# Residue-level determinants of a computed minibinder interface on a putative pre-16S rRNA nuclease

## The target and its site

The target is a putative pre-16S rRNA nuclease from Bacteria, a protein expected to take part in maturing ribosomal RNA. The sequence used may be one domain of it. The binder is an 84-residue helical minibinder. Every structure and every outcome described here comes from computation; nothing is measured in an assay.

Target sequence: MRLMGLDVGDKRIGVALSDEGAIIATPKETLERRGNRKDIAHLLELARIEDVAEILVGMPLSLDGSEGPQAKKIGRFIEALREATELTVTTWDERFTTVGAERALLEADMSRAKRKQTIDKVAAALILQGYLDSRST

Starting binder sequence: MSKEEIKAILYKKLLEKLEKEYEKLKKGEKTKKEVLRDSQEILDKIVAYVIYEVTEMDNSEKLIFILALYMARAEFKKKVLAYQ

The site on the target is built mostly from helices. One contributes Val99 to Ser111, and another runs from Ile119 to Asp133. Around them lie a short strand (Ala25 to Pro27) and loops carrying Asp19, Ile23, Ile24, Thr98 and Ser136. The surface is therefore largely hydrophobic, with acidic residues such as Asp19, Glu102, Asp109 and Asp133 set among the greasy ones. The starting binder meets it mainly with its helix 3, while helix 2 adds a few contacts. Each variant below is compared with the template, meaning the best design so far.

## Helices 2 and 3 across the site

The first variant combines three changes in binder helix 3: p.Ser60Val, p.Leu63His and p.Ala74Ser. Under these changes, binding to the target is predicted to be far worse, and the template stays as it is. In the template, binder Ser60 hydrogen-bonds to target Asp109 and touches Ile119, Leu63 lies against Leu105 and Leu106, and Ala74 meets Ile24. The variant yields no pose reliable enough to read new contacts from. Polar histidine probably suits the leucine-lined spot poorly, but the three changes cannot be separated.

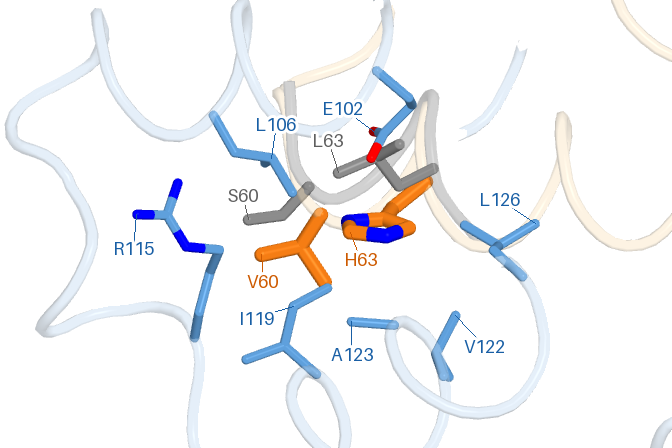
Close-up of p.Leu63His and p.Ser60Val on the binder (old side chains gray, new ones orange), with target residues including Leu106, Ile119, Val122 and Leu126 in blue. In every panel, a dashed line is a polar contact in that particular model; some don't hold up in repeat predictions, and the text doesn't count them.

The second variant carries p.Leu36Glu and p.Val47Ala in binder helix 2, and p.Asp58Tyr in a loop. Predicted binding of the target by this binder deteriorates greatly, so the template is kept. Before the changes, Leu36 rests on target Thr137, Val47 lightly touches Thr98 and Glu102, and Asp58 has no lasting contact. Again no trustworthy pose emerges. Placing a charge where Leu36 offers a nonpolar surface may contribute, though blame cannot be assigned to any one change.

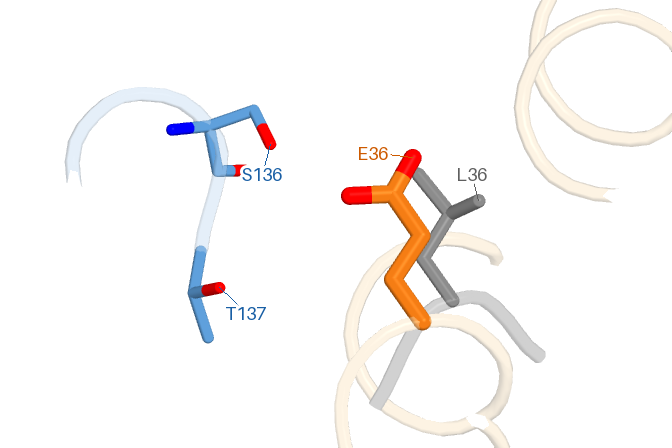
Close-up of p.Leu36Glu on the binder, with target residues Ser136 and Thr137.

The third variant joins p.Leu36Ile in helix 2 to p.Ser60Asp and p.Met71Gln in helix 3. Status of the three changes: predicted affinity improves over the template, and this variant becomes the new template. Ile36 loses the contact with target Thr137. Asp60 keeps Ile119 but gives up the hydrogen bond to Asp109, plausibly because two acidic side chains repel. Gln71, where methionine only grazed Ala25 and Thr26, now hydrogen-bonds to the backbone of Ala25. Binder Ile64 also gains Val122, while Asn59 loses Leu105 and Asp109, and Lys77 loses Ile23. The new bond is an attractive explanation, but the gain belongs to the set.

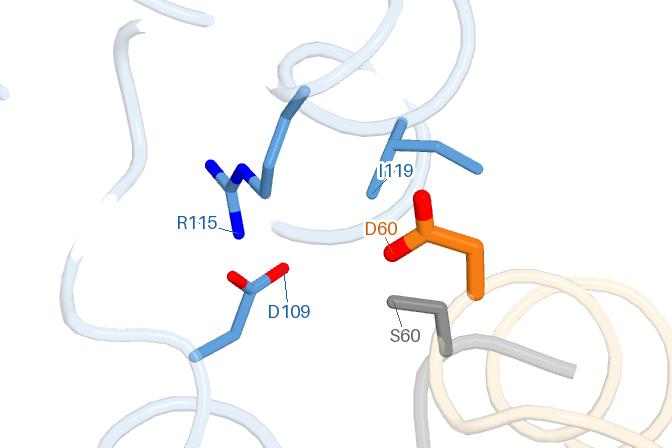
Close-up of p.Ser60Asp on the binder, with target residues Asp109, Arg115 and Ile119.

## Helix 1 and the flanks of helix 3

The next variant makes a single change in binder helix 1, p.Leu15Met. According to the prediction, it binds the target no differently from the template, which is retained. Neither leucine nor methionine has a steady contact with the target here. The swap exchanges one hydrophobic side chain for another away from the interface, which fits the flat result. Elsewhere, binder Ile66 picks up a contact with Leu126.

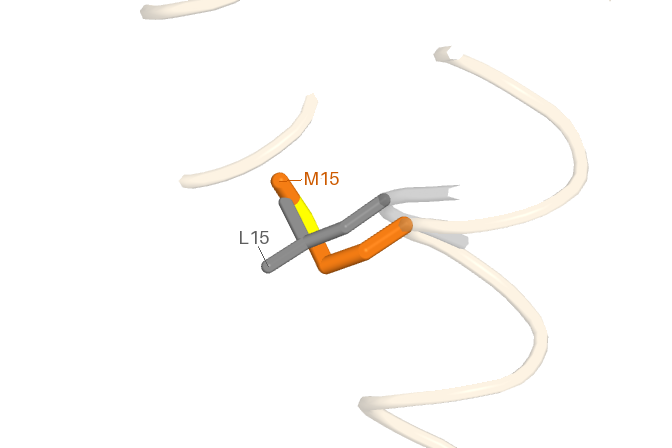
Close-up of p.Leu15Met on the binder, where no target residue is near enough to be drawn.

In helix 3, the change is p.Ile66Thr. On the binder, this leaves predicted binding flat against the template, and it is not carried forward. Both side chains only graze target Leu126, so little direct contact is at stake. Nearby, Ile51 gains Glu102 and Leu106, and Tyr52 gains Leu105, yet these extra contacts bring no predicted benefit.

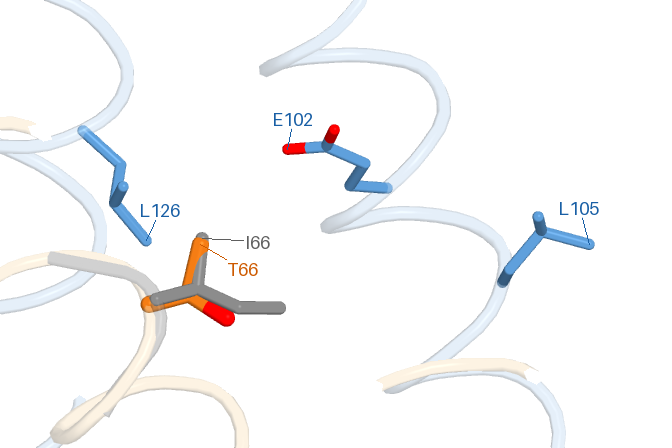
Close-up of p.Ile66Thr on the binder, with target residues Glu102, Leu105 and Leu126.

Further along helix 3 comes p.Glu75Met. Under this change, binding to the target is predicted to be worse, and the template stands. Glutamate and methionine both lie against target Ile24, but the neighboring Ala74 loses its own contact with that residue. Bulkier methionine may crowd Ala74 aside; the contacts give only this thin clue.

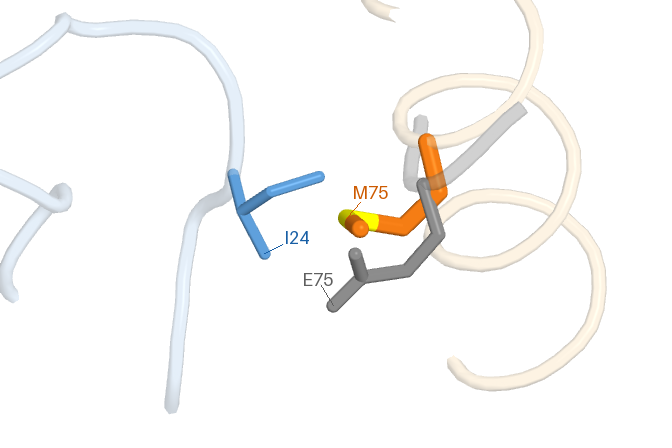
Close-up of p.Glu75Met on the binder, with target residue Ile24.

## Helix 2 near Ala101 and the lysines of helix 3

The change p.Ile51Thr lies in binder helix 2. Predicted binding of the target by this binder improves, and the variant becomes the new template. Ile51 has no steady contact in the previous template, whereas Thr51 sits against target Ala101 and Leu105. Tyr52 also reaches Ala101, and both Asn59 and Lys62 reach Leu105, although Ile64 loses Val122. Threonine's smaller, partly polar side chain may let helix 2 settle closer.

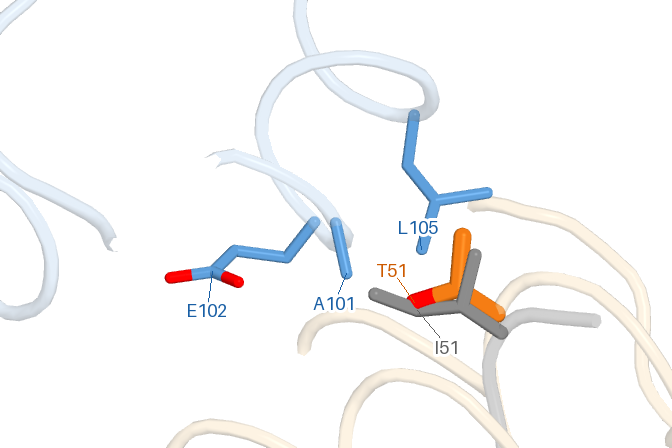
Close-up of p.Ile51Thr on the binder, with target residues Ala101, Glu102 and Leu105.

Near the end of helix 3, the change is p.Lys77Gly. Status of this change: predicted affinity is greatly diminished versus the template, which remains in place. Lys77 hydrogen-bonds to target Ser136, and glycine has no side chain with which to do so. It also tends to loosen helices, a likely additional cost. The variant gives no dependable pose, so its own contacts cannot be described.

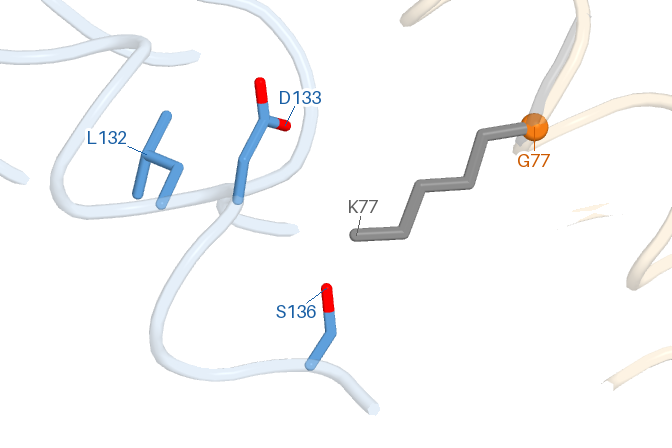
Close-up of p.Lys77Gly, with the variant laid onto the earlier design's pose and target residues Leu132, Asp133 and Ser136 shown.

The following change, p.Tyr70Lys, is in the middle of helix 3. According to the prediction, this variant binds the target no differently from the template, and it is set aside. Tyr70 hydrogen-bonds to target Glu102 and also touches Leu126 and Gln129. Lys70 keeps those two neighbors and forms a salt bridge with Glu102. Its positive charge suits the acidic partner, which may offset the loss of the aromatic ring.

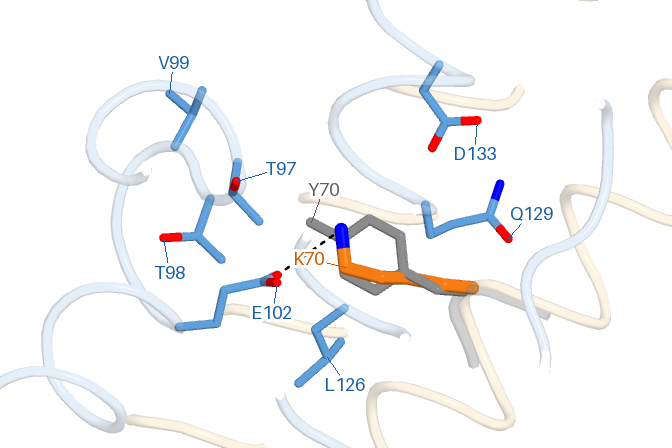
Close-up of p.Tyr70Lys on the binder, with target residues including Thr98, Glu102, Leu126 and Gln129.

One helix 3 position facing target Leu105 is altered by p.Lys62Val. On the binder, this change takes predicted binding down versus the template, which is kept. Lys62 lies along Leu105, while Val62 only brushes Ala104. Thr51 loses Ala101 and Leu105, and Tyr52 loses Ala101. Valine is shorter than lysine, so it probably cannot span the same distance.

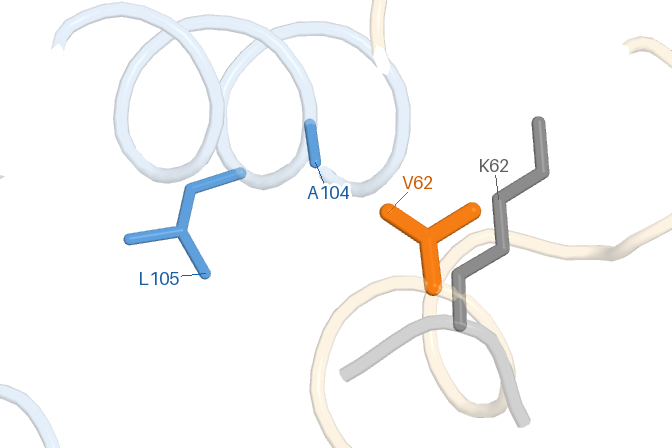
Close-up of p.Lys62Val on the binder, with target residues Ala104 and Leu105.

## The Thr98 to Ala101 stretch and the ends of helix 3

Helix 2 receives p.Ala48Glu. Under this change, binding to the target is predicted to be better, and the variant becomes the new template. Ala48 brushes target Ala101; Glu48 makes similarly light contact with Thr98, Val99 and Gly100. Larger shifts occur beside it: Asp44 meets Thr98, Val47 meets Ala101, and Thr51 hydrogen-bonds to the backbone of Gly100. Thr51 and Tyr52 meanwhile lose the contacts they also lose with p.Lys62Val, so those losses alone do not settle an outcome. The benefit probably comes through the neighbors more than through Glu48 itself.

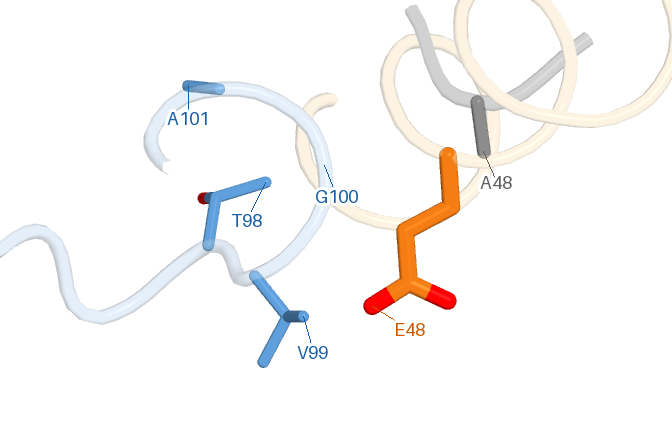
Close-up of p.Ala48Glu on the binder, with target residues Thr98, Val99, Gly100 and Ala101.

Three changes in helix 3 come together next: p.Ile64His, p.Leu67Tyr and p.Tyr70Phe. Predicted binding of the target by this binder deteriorates greatly, and the template is unchanged. His64 still touches target Ile119 and Val122. Tyr67 retains Pro27, Val122, Ala125 and Leu126 and gains a hydrogen bond to the backbone of Ala25, but Gln71 loses its bond there. Phe70 keeps its neighbors Ala101, Leu126 and Gln129 yet loses the hydrogen bond to Thr98, as expected without a hydroxyl. Val47 also leaves Ala101. Most contacts survive, so they do not fully explain so large a drop, and no single change can be blamed.

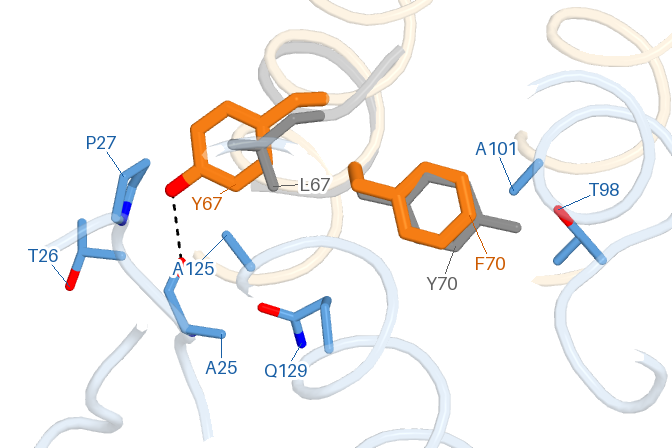
Close-up of p.Leu67Tyr and p.Tyr70Phe on the binder, with target residues including Ala25, Pro27, Thr98, Ala101 and Gln129.

Toward the end of helix 3, the change is p.Lys78Glu. Status of this change: predicted affinity is diminished versus the template, which is retained. Lys78 forms a salt bridge with target Asp19 and rests on Ile23. Glu78 keeps only Ile23, and its negative charge likely repels Asp19. The whole pose shifts, and contacts of Asp44 with Thr98 and of Thr51 with the Gly100 backbone disappear.

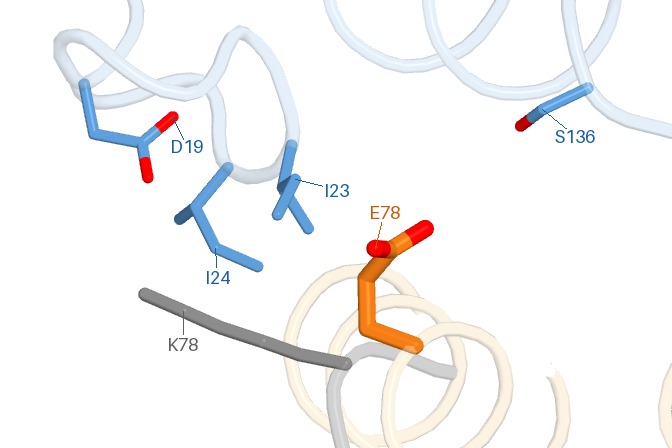
Close-up of p.Lys78Glu on the binder, with target residues Asp19, Ile23, Ile24 and Ser136.

## The start of helix 2 and the middle of helix 3

The change p.Asp44Glu keeps the charge but lengthens the side chain near the start of helix 2. According to the prediction, the variant binds the target no differently from the template, which stays. Asp44 both touches and hydrogen-bonds to target Thr98, while Glu44 keeps only the touch, and Val47 loses Ala101. These losses do not show up in the outcome, which suggests that the hydrogen bond contributes little.

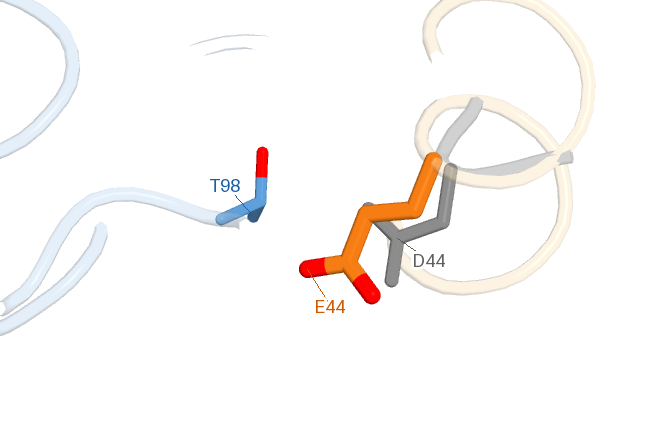
Close-up of p.Asp44Glu on the binder, with target residue Thr98.

In helix 3, p.Leu63Ser is tested by itself. On the binder, this change puts predicted binding far down versus the template, which is kept. Leu63 is surrounded by target Ala104, Leu105, Val122, Ala123 and Leu126; Ser63 merely grazes Leu106, Val122 and Leu126. A small polar side chain likely cannot fill this hydrophobic space. Val47 and Thr51 also lose contacts with Ala101 and Gly100.

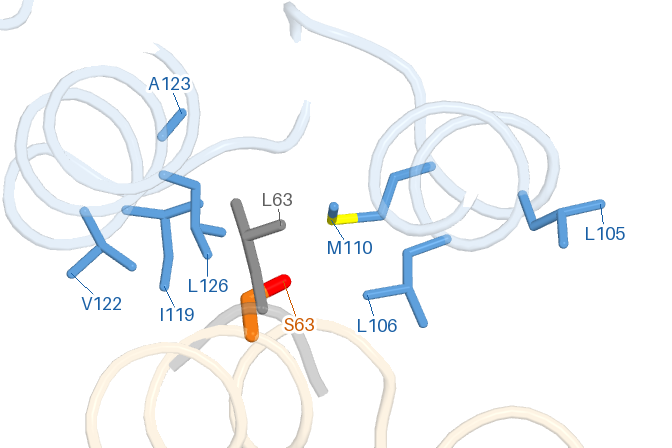
Close-up of p.Leu63Ser on the binder, with target residues including Leu105, Ile119, Val122, Ala123 and Leu126.

One turn earlier in helix 3 is p.Asn59Met. Under this change, binding to the target is predicted to be unaffected, and the template remains. Asn59 grazes target Glu107 and Ser111, whereas Met59 lies against Ala104, Glu107 and Ala108. Leu63, however, loses Leu105, which may cancel what the larger hydrophobic side chain adds.

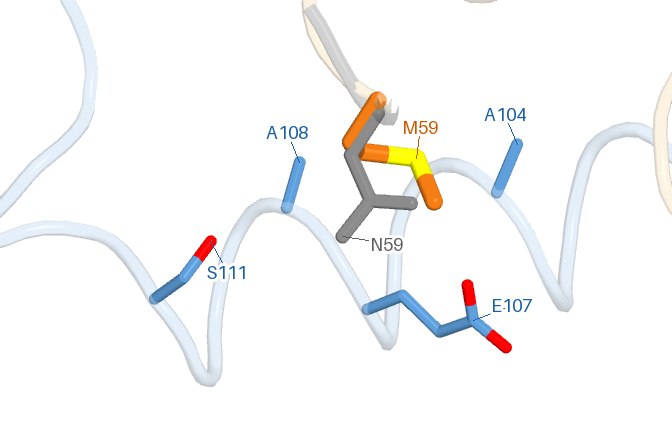
Close-up of p.Asn59Met on the binder, with target residues Ala104, Glu107, Ala108 and Ser111.

Helix 2 is altered again by p.Asp44Tyr. Predicted binding of the target by this binder remains comparable, so the change is not adopted. Tyr44 loses the hydrogen bond to target Thr98 but spreads over Thr98, Val99 and Gly100. Thr51 gives up its bond to the Gly100 backbone and touches Ala101 instead. The broad aromatic surface may compensate for the lost polar contacts.

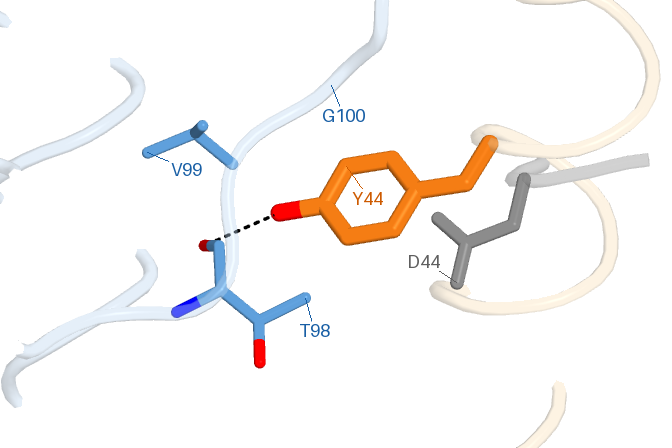
Close-up of p.Asp44Tyr on the binder, with target residues Thr98, Val99 and Gly100.

## The resulting binder

The best design overall is the template established by p.Ala48Glu. It differs from the starting binder by p.Leu36Ile, p.Ala48Glu, p.Ile51Thr, p.Ser60Asp and p.Met71Gln, and it is predicted to bind far better than that start.

Final binder sequence: MSKEEIKAILYKKLLEKLEKEYEKLKKGEKTKKEVIRDSQEILDKIVEYVTYEVTEMDNDEKLIFILALYQARAEFKKKVLAYQ

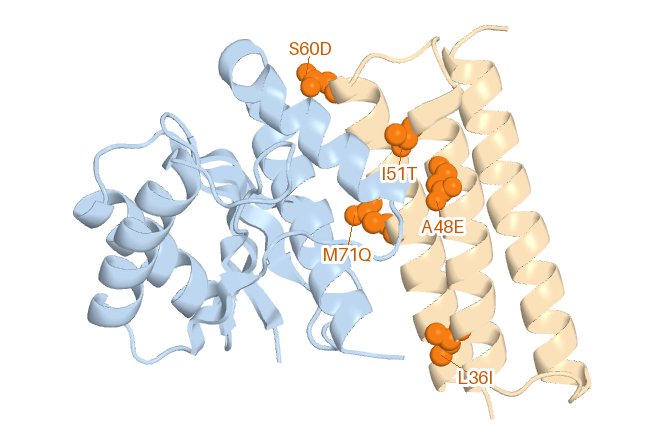
The whole final complex, with the target in pale blue, the binder in pale orange and the side chains that differ from the start as orange spheres.

## What this target wants from a binder

The predictions favor a hydrophobic core on helix 3 with charged and polar contacts around it. Position 63 carries the most weight among those tested alone: it needs a large hydrophobic side chain against Leu105, Val122 and Leu126, and serine should be avoided. Ile64 and Leu67 extend this core in the final model, but they are changed only within a group, so their individual importance remains uncertain.

Lysines are favored at three helix 3 positions. Lys78 suits acidic Asp19, where glutamate does not. Lys77 reaches Ser136, where glycine is to be avoided, and Lys62 is preferred to valine. Glu75 is preferred to methionine beside Ile24, for reasons the contacts leave unclear. Arg73 forms a salt bridge with Asp133 in the final model but is never tested.

On helix 2, threonine at 51 and glutamate at 48 are favored over the original isoleucine and alanine. Ile36, Asp60 and Gln71 are favored as a set, with no proof that each helps. Positions 15, 44, 59 and 66 tolerate the substitutions tried, and position 70 accepts lysine, while phenylalanine there is seen only in a failing group. A gained or lost contact is thus a clue rather than a verdict: the safest course is to protect the hydrophobic center, match charges at the rim and test changes singly.